# A minibinder against an NLP/P60 protein

The surface covered by the binder lay where a helix of the target ran alongside several strands. Nonpolar side chains lined their junction, and polar and charged groups surrounded it. The target was an NLP/P60 protein from the Chlorobium/Pelodictyon group, and the binder was a helical miniprotein of 88 residues.

Target sequence: MESKYSLKNRKSHISCRPEGGGSARICPLPLKIKPQSLDQLFSSINESLGTRYRFGGATPNGFDCSGFVLYLYQKNFRMILPRTASDLAAVGNMVPKKSLRPGDLVFFSNASRSIDHVGIFVGQESFAHAASSGVKLSRLNERYYDSHFAFATRLITTE

Starting binder sequence: QEIKDREEFLVLLRFAAGSVIKQYPGLKKPKPYKRFKEGLPQKAEGVEEKMKKEKFDISDFKMAEKFWKELEKVGREFAKEILKEAKQ

Predicted starting complex, target first:
Amino acid sequence: MESKYSLKNRKSHISCRPEGGGSARICPLPLKIKPQSLDQLFSSINESLGTRYRFGGATPNGFDCSGFVLYLYQKNFRMILPRTASDLAAVGNMVPKKSLRPGDLVFFSNASRSIDHVGIFVGQESFAHAASSGVKLSRLNERYYDSHFAFATRLITTE
Amino acid sequence: QEIKDREEFLVLLRFAAGSVIKQYPGLKKPKPYKRFKEGLPQKAEGVEEKMKKEKFDISDFKMAEKFWKELEKVGREFAKEILKEAKQ
Repeated sequence: MESKYSLKNRKSHISCRPEGGGSARICPLPLKIKPQSLDQLFSSINESLGTRYRFGGATPNGFDCSGFVLYLYQKNFRMILPRTASDLAAVGNMVPKKSLRPGDLVFFSNASRSIDHVGIFVGQESFAHAASSGVKLSRLNERYYDSHFAFATRLITTE
Repeated sequence: QEIKDREEFLVLLRFAAGSVIKQYPGLKKPKPYKRFKEGLPQKAEGVEEKMKKEKFDISDFKMAEKFWKELEKVGREFAKEILKEAKQ
């Protein structure tokens, strides 16, 4: 059986909004961004560190794992992403763990192999995410995250 | 171990650089941007050595906060230098 995340089921386009307002448009993935926009993402991640976890949260008053990603991608790239980690995991191209770039999304599964967590790769085996303890940096090679790593996706590129 | 230390330094430097570029929009122009991004690691060598001496661990939030503040200070000083020269 084909999984929800197979090539046939992946979304290759996403809603995005032009700079300065206006109606949402359909943008192909990965969205081409300026290097300075990637720098803005890192500034926004830094400002979010320590923000408390909140189930259903997608604002600086509290985030859940996918809400953190949605907030940052909307703020920095004006991309409108699916709300749940499971639906978000079906968006964009998968990338090999060895080919991760800063900004890529990293997905983790529970014991039943369902996608239940997502973070943003920040380079050098590290990712930012809203954990139960709040927004923090963690390493992909920690026992839990290494054993639960599902796959990664790329929604933005500077090329 | 040296590879891990260098890698963690570069991750933290990336966060600090993003913060500094936000504070100094003139750094978004092509020549200042290139000079800032390429020169910042050398400017931050003193902080890198201090991080090694204190056995920095990126997952330690208090340590990470301490050192990215130090890196931001280095970055702000370098930004001012670059932008002052651009006006001359």

All structures and effects on binding came from a computational model of the interface, and none was measured. Each candidate was made from, and compared with, the parent sequence, meaning the best design up to that point.

## Helix 2 and the nonpolar patch

The binder mutation Y33H made predicted binding much weaker. From helix 2, Y33 had rested against target residues P35, Q36 and D39 and formed a hydrogen bond to D39. Histidine is shorter and lacks the phenolic hydroxyl, so it may have been unable to provide both the packing and the bond. The model could not place this candidate reliably, and Y33 was retained.

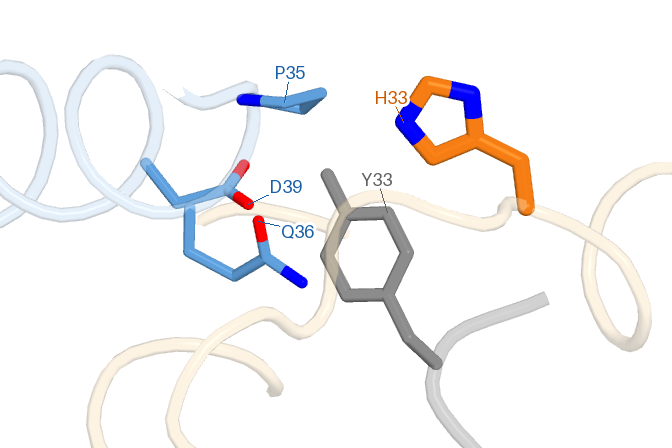
Y33H overlaid on the parent pose, with the old side chain in gray, the new one in orange and target residues P35, Q36 and D39 in blue. These views use one predicted model apiece and draw its polar contacts as dashes; a bond that most other predictions lack is treated as absent in the text.

With F15K, in binder helix 1, predicted affinity fell sharply. F15 had occupied the nonpolar patch formed by target residues F42, I45, V122 and L137, whereas the lysine candidate had no dependable bound structure. Burying a charge among these side chains would probably cost hydration without offering a partner in return. The parent sequence was kept.

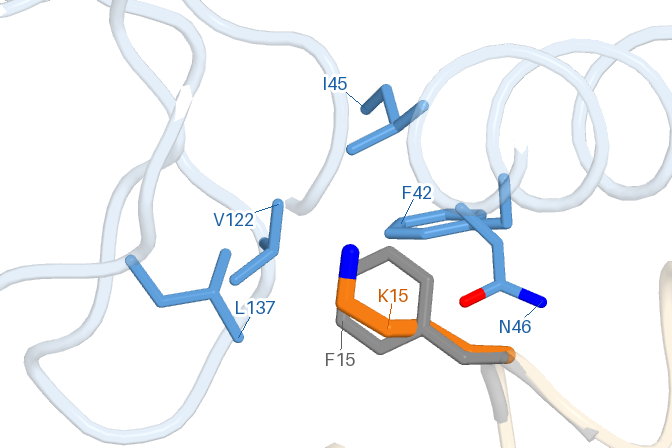
F15K overlaid on the parent pose, among target residues F42, I45, N46, V122 and L137.

At the same position, F15L was predicted to strengthen binding greatly. Leucine kept the contacts with target F42, I45 and L137 and exchanged V122 for N46. Further along the helix, binder K4 came to lie against target R139, binder E7 formed a salt bridge with that arginine, and binder L10 met target Q124. Contacts from binder V11 to target G123 and from binder Y33 to target P35 were lost. A smaller nonpolar side chain may have let the helix settle more favorably while still covering the patch. F15L entered the parent sequence.

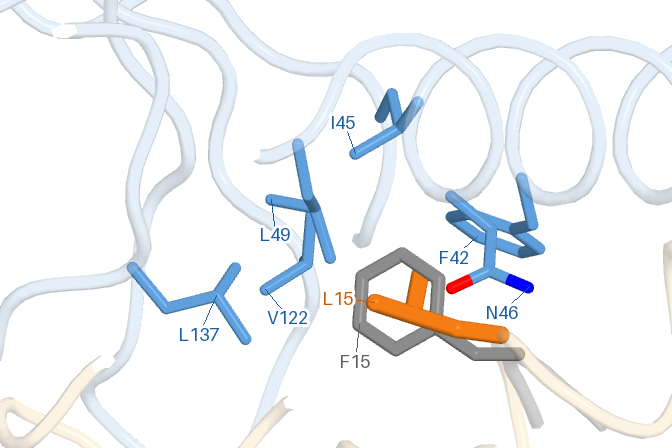
F15L with target residues F42, I45, N46, L49, V122 and L137.

The L15V candidate was far less likely to bind, by the model. Valine touched target N46 but no longer reached F42, I45 or L137, although binder K22 gained a contact with target S43. Valine is shorter than leucine, branches close to the backbone and is less suited to a helix, so it probably left the patch poorly filled. L15 stayed.

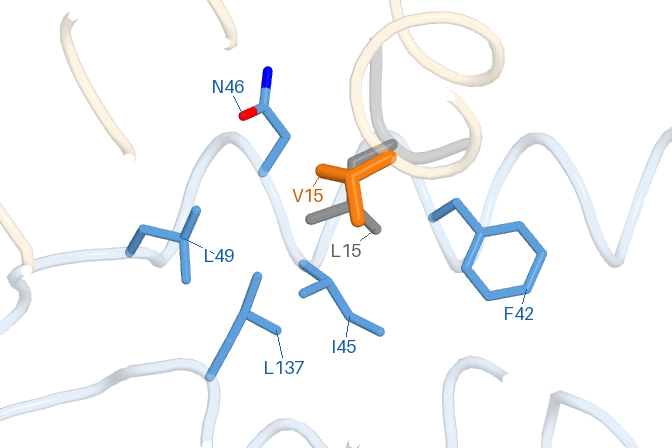
L15V with target residues F42, I45, N46, L49 and L137.

## Helix 3 and the preceding loop

Predicted affinity rose substantially with F61V, in binder helix 3. The phenylalanine had lain against target L49 and G50, while the valine contacted target K136 instead. Binder W68 also gained a hydrogen bond to target N46. Removing the bulky ring may have allowed helix 3 to sit better against the target, although the contacts alone did not account for the size of the effect. F61V was carried forward with F15L.

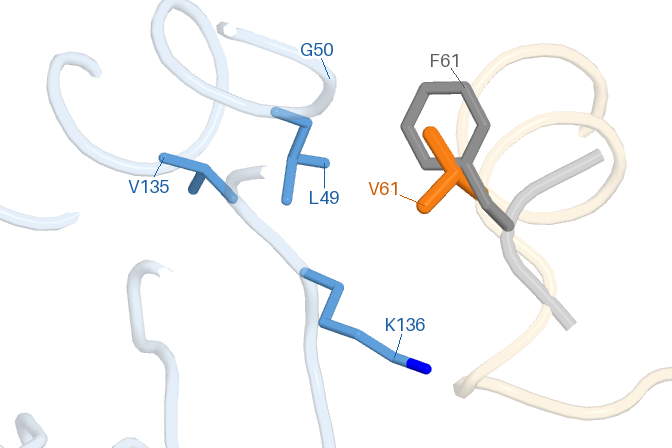
F61V with target residues L49, G50, V135 and K136.

For W68L, in the same helix, predicted binding was stronger. Leucine still packed against target N46 but could not make the tryptophan's hydrogen bond to it. Other binder residues took up that role: S19 formed hydrogen bonds to target S43 and N46, and E72 formed one to N46. The smaller side chain plausibly gave these polar groups room to meet, so that giving up one bond opened the way to a network. W68L joined the parent sequence.

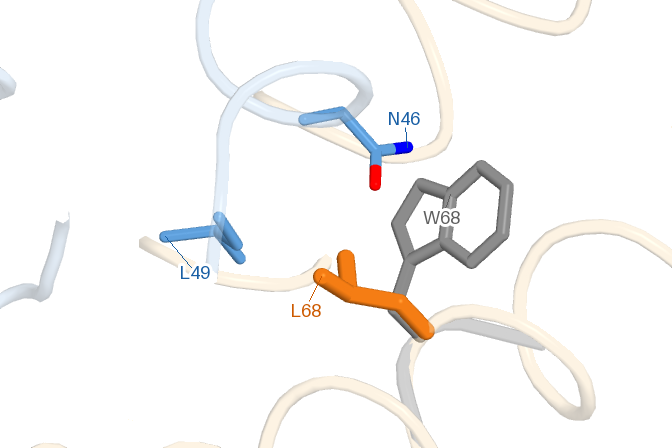
W68L beside target residues N46 and L49.

In the binder loop before helix 3, S59D was predicted to weaken binding severely. The serine had only grazed target K136, L137 and E142, and the aspartate candidate yielded no trustworthy complex. Repulsion from target E142, or the cost of partly burying a carboxylate, may have outweighed any attraction to K136. The mutation was dropped.

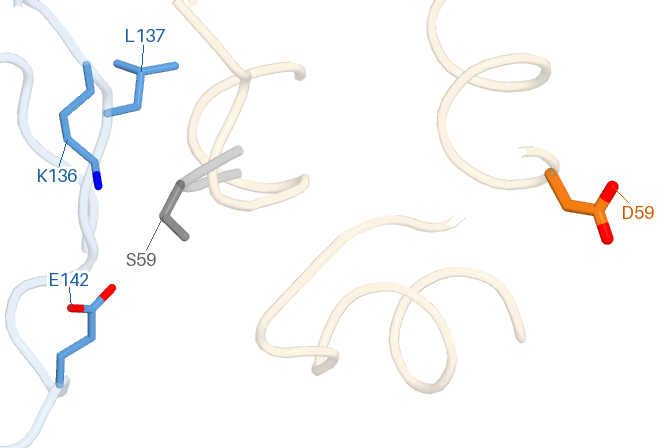
S59D overlaid on the parent pose, near target residues K136, L137 and E142.

S59N left predicted affinity about the same. In place of the serine's marginal contacts, asparagine formed a hydrogen bond to target E142, and binder I58 gained a contact with target R139. Because asparagine resembles aspartate in size, the comparison pointed to charge as the likely problem with S59D. The new bond may have added little because water competes for such partners at the edge of an interface. The parent sequence kept S59.

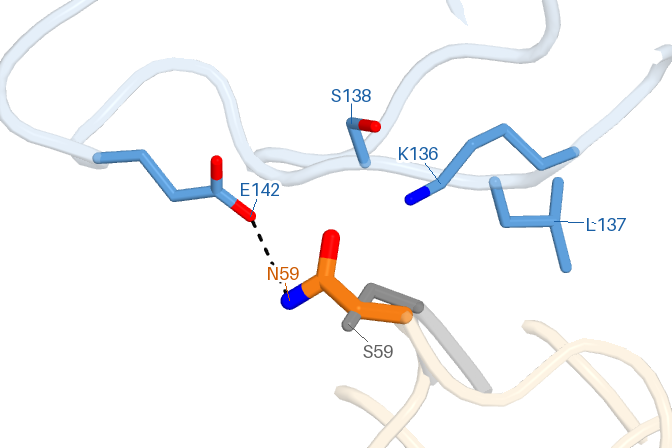
S59N near target residues K136, L137, S138 and E142.

## The polar rim

I21H, in binder helix 1, caused a large fall in predicted affinity. Histidine lay against target D39, as isoleucine had, and binder V11 gained a contact with target Q124. However, the hydrogen bonds from binder R14 to target Q124 and from the backbone of binder K28 to target Q36 disappeared, as did the packing of binder Y33 against D39. These scattered losses suggested that the flat, polar ring disturbed the seating of the binder even though the local contact survived. I21 was retained.

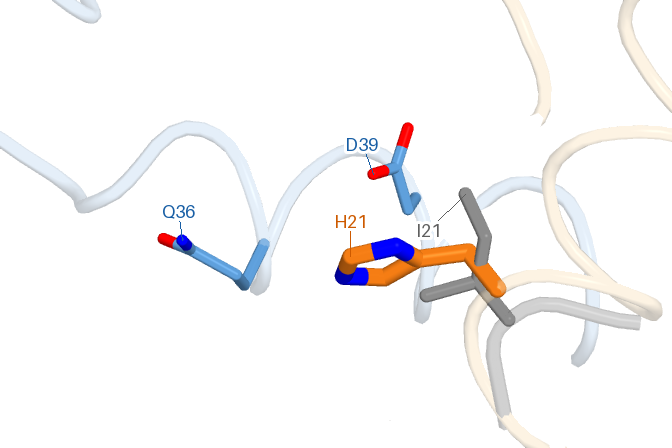
I21H beside target residues Q36 and D39.

Predicted binding was essentially unchanged by E7D. The shorter acid still touched target Q124 but lost the salt bridge to target R139, which picked up a contact with binder I58. That bridge appeared dispensable, perhaps because binder E8 also paired with the arginine. The parent sequence remained as it was.

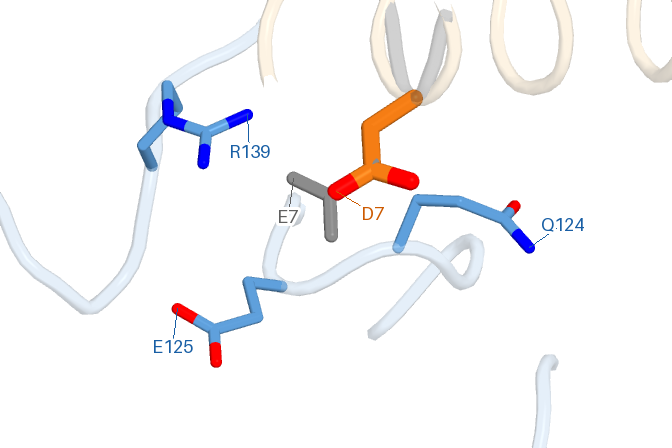
E7D with target residues Q124, E125 and R139.

By the model, the R14Q candidate was about as likely to bind as the parent sequence. Glutamine preserved the arginine's packing against target F42 and its hydrogen bond to the backbone of target V122, but not its bond to target Q124. Binder V11 shifted its contact from target S126 to Q124. A neutral hydrogen bond donor with enough reach seemed to serve as well as a charged one. The mutation was not carried forward.

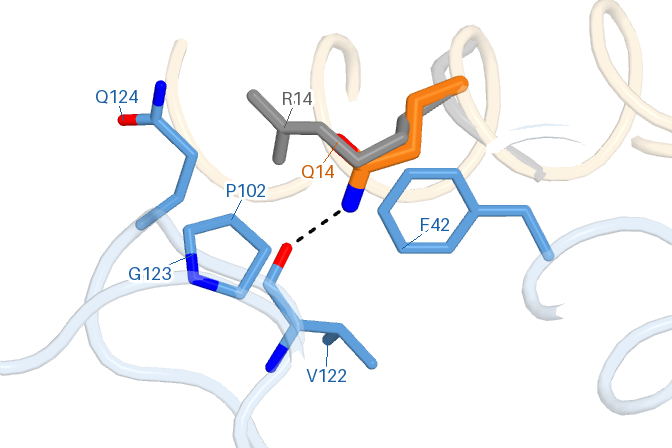
R14Q with target residues F42, P102, V122, G123 and Q124.

E72I, in binder helix 3, made no appreciable difference to predicted affinity. Isoleucine could not replace the glutamate's hydrogen bond to target N46 and only brushed that residue. The bond from binder S19 to target S43 was also lost. Both bonds had appeared with W68L, so they were probably not the main source of that mutation's predicted benefit. E72 stayed in the parent sequence.

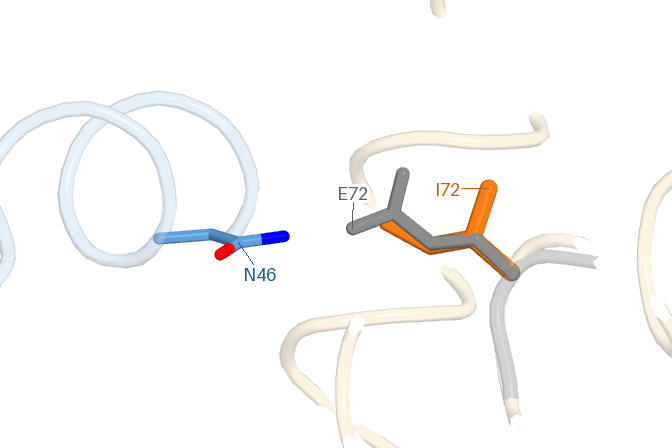
E72I beside target residue N46.

With K37Y, in binder helix 2, predicted affinity held roughly steady. The lysine's salt bridge to target D39 gave way to a hydrogen bond and packing from the tyrosine. Binder V11 gained a contact with target Q124, while binder R14 lost its hydrogen bonds to target Q124 and the V122 backbone. The gains and losses may have offset one another, and K37 was kept.

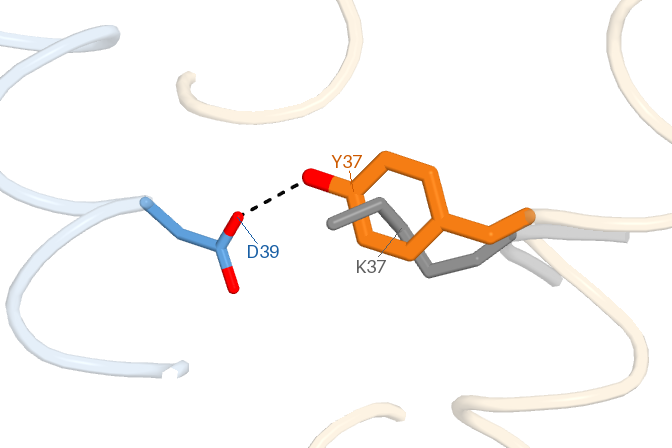
K37Y beside target residue D39.

## The nonpolar patch beneath helix 1

Predicted binding was far weaker with L15D. Leucine had fitted against target F42, I45, N46 and L137, but the model found no convincing arrangement for the aspartate candidate. A short, charged side chain would cover little of this surface and be costly to remove from water. Together with F15K, the result suggested that the patch tolerated neither sign of charge. The mutation was discarded.

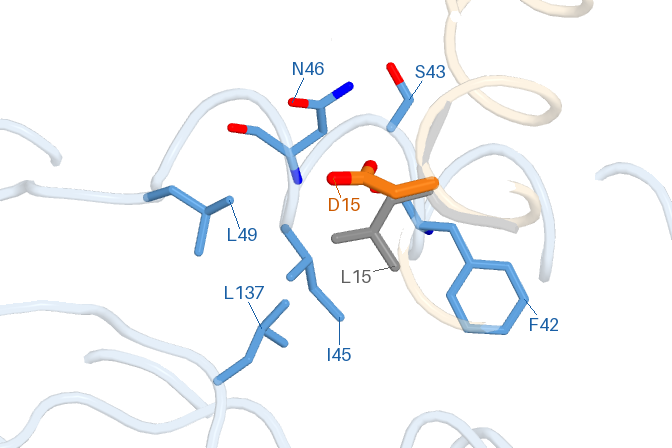
L15D overlaid on the parent pose, among target residues F42, S43, I45, N46, L49 and L137.

L15Y made the design much less likely to bind, by the model. The predicted complex was too uncertain to show what replaced the leucine's contacts with target F42, I45, N46 and L137. Phenylalanine had already fared much worse than leucine here, and tyrosine probably restored that bulk while adding a hydroxyl that was difficult to bury. L15 was retained.

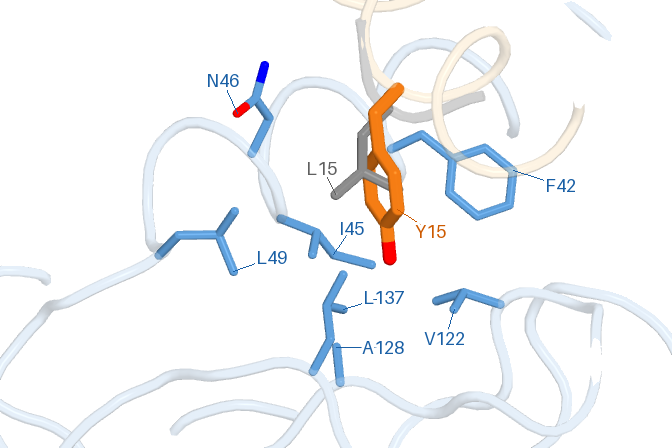
L15Y with target residues F42, I45, N46, L49, V122, A128 and L137.

## The whole interface

The best design carried F15L, F61V and W68L, each of which replaced an aromatic side chain with a smaller aliphatic one. Its predicted binding was much stronger than that of the starting sequence, and its interface was modelled with confidence.

Final binder sequence: QEIKDREEFLVLLRLAAGSVIKQYPGLKKPKPYKRFKEGLPQKAEGVEEKMKKEKFDISDVKMAEKFLKELEKVGREFAKEILKEAKQ

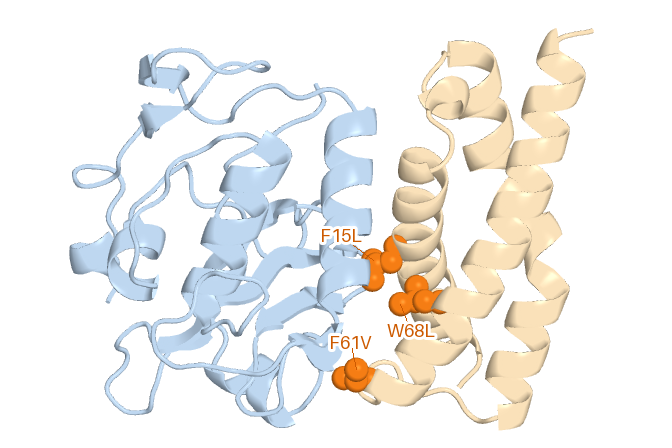
The final complex, with the target in pale blue, the binder in pale orange and the side chains changed by F15L, F61V and W68L as orange spheres.

The predictions favored a binder centered on leucine at position 15, set against target F42, I45, N46 and L137. Valine, aromatic rings and charged side chains all fared much worse there. On binder helix 3, the model preferred aliphatic side chains of modest size to the original rings, with V61 against target K136 and L68 against target N46.

Around this center, the predictions favored keeping binder Y33 against target Q36 and D39, and binder I21 against D39, with histidine avoided at both positions. Binder position 59, near target E142, suited a small, neutral polar residue and did not accept aspartate. Binder positions 7, 14, 37 and 72 supplied polar contacts, but each tolerated the one replacement tried. Overall, the model favored well-fitted nonpolar side chains, with charge kept off the nonpolar patch, more than any added hydrogen bond at the rim.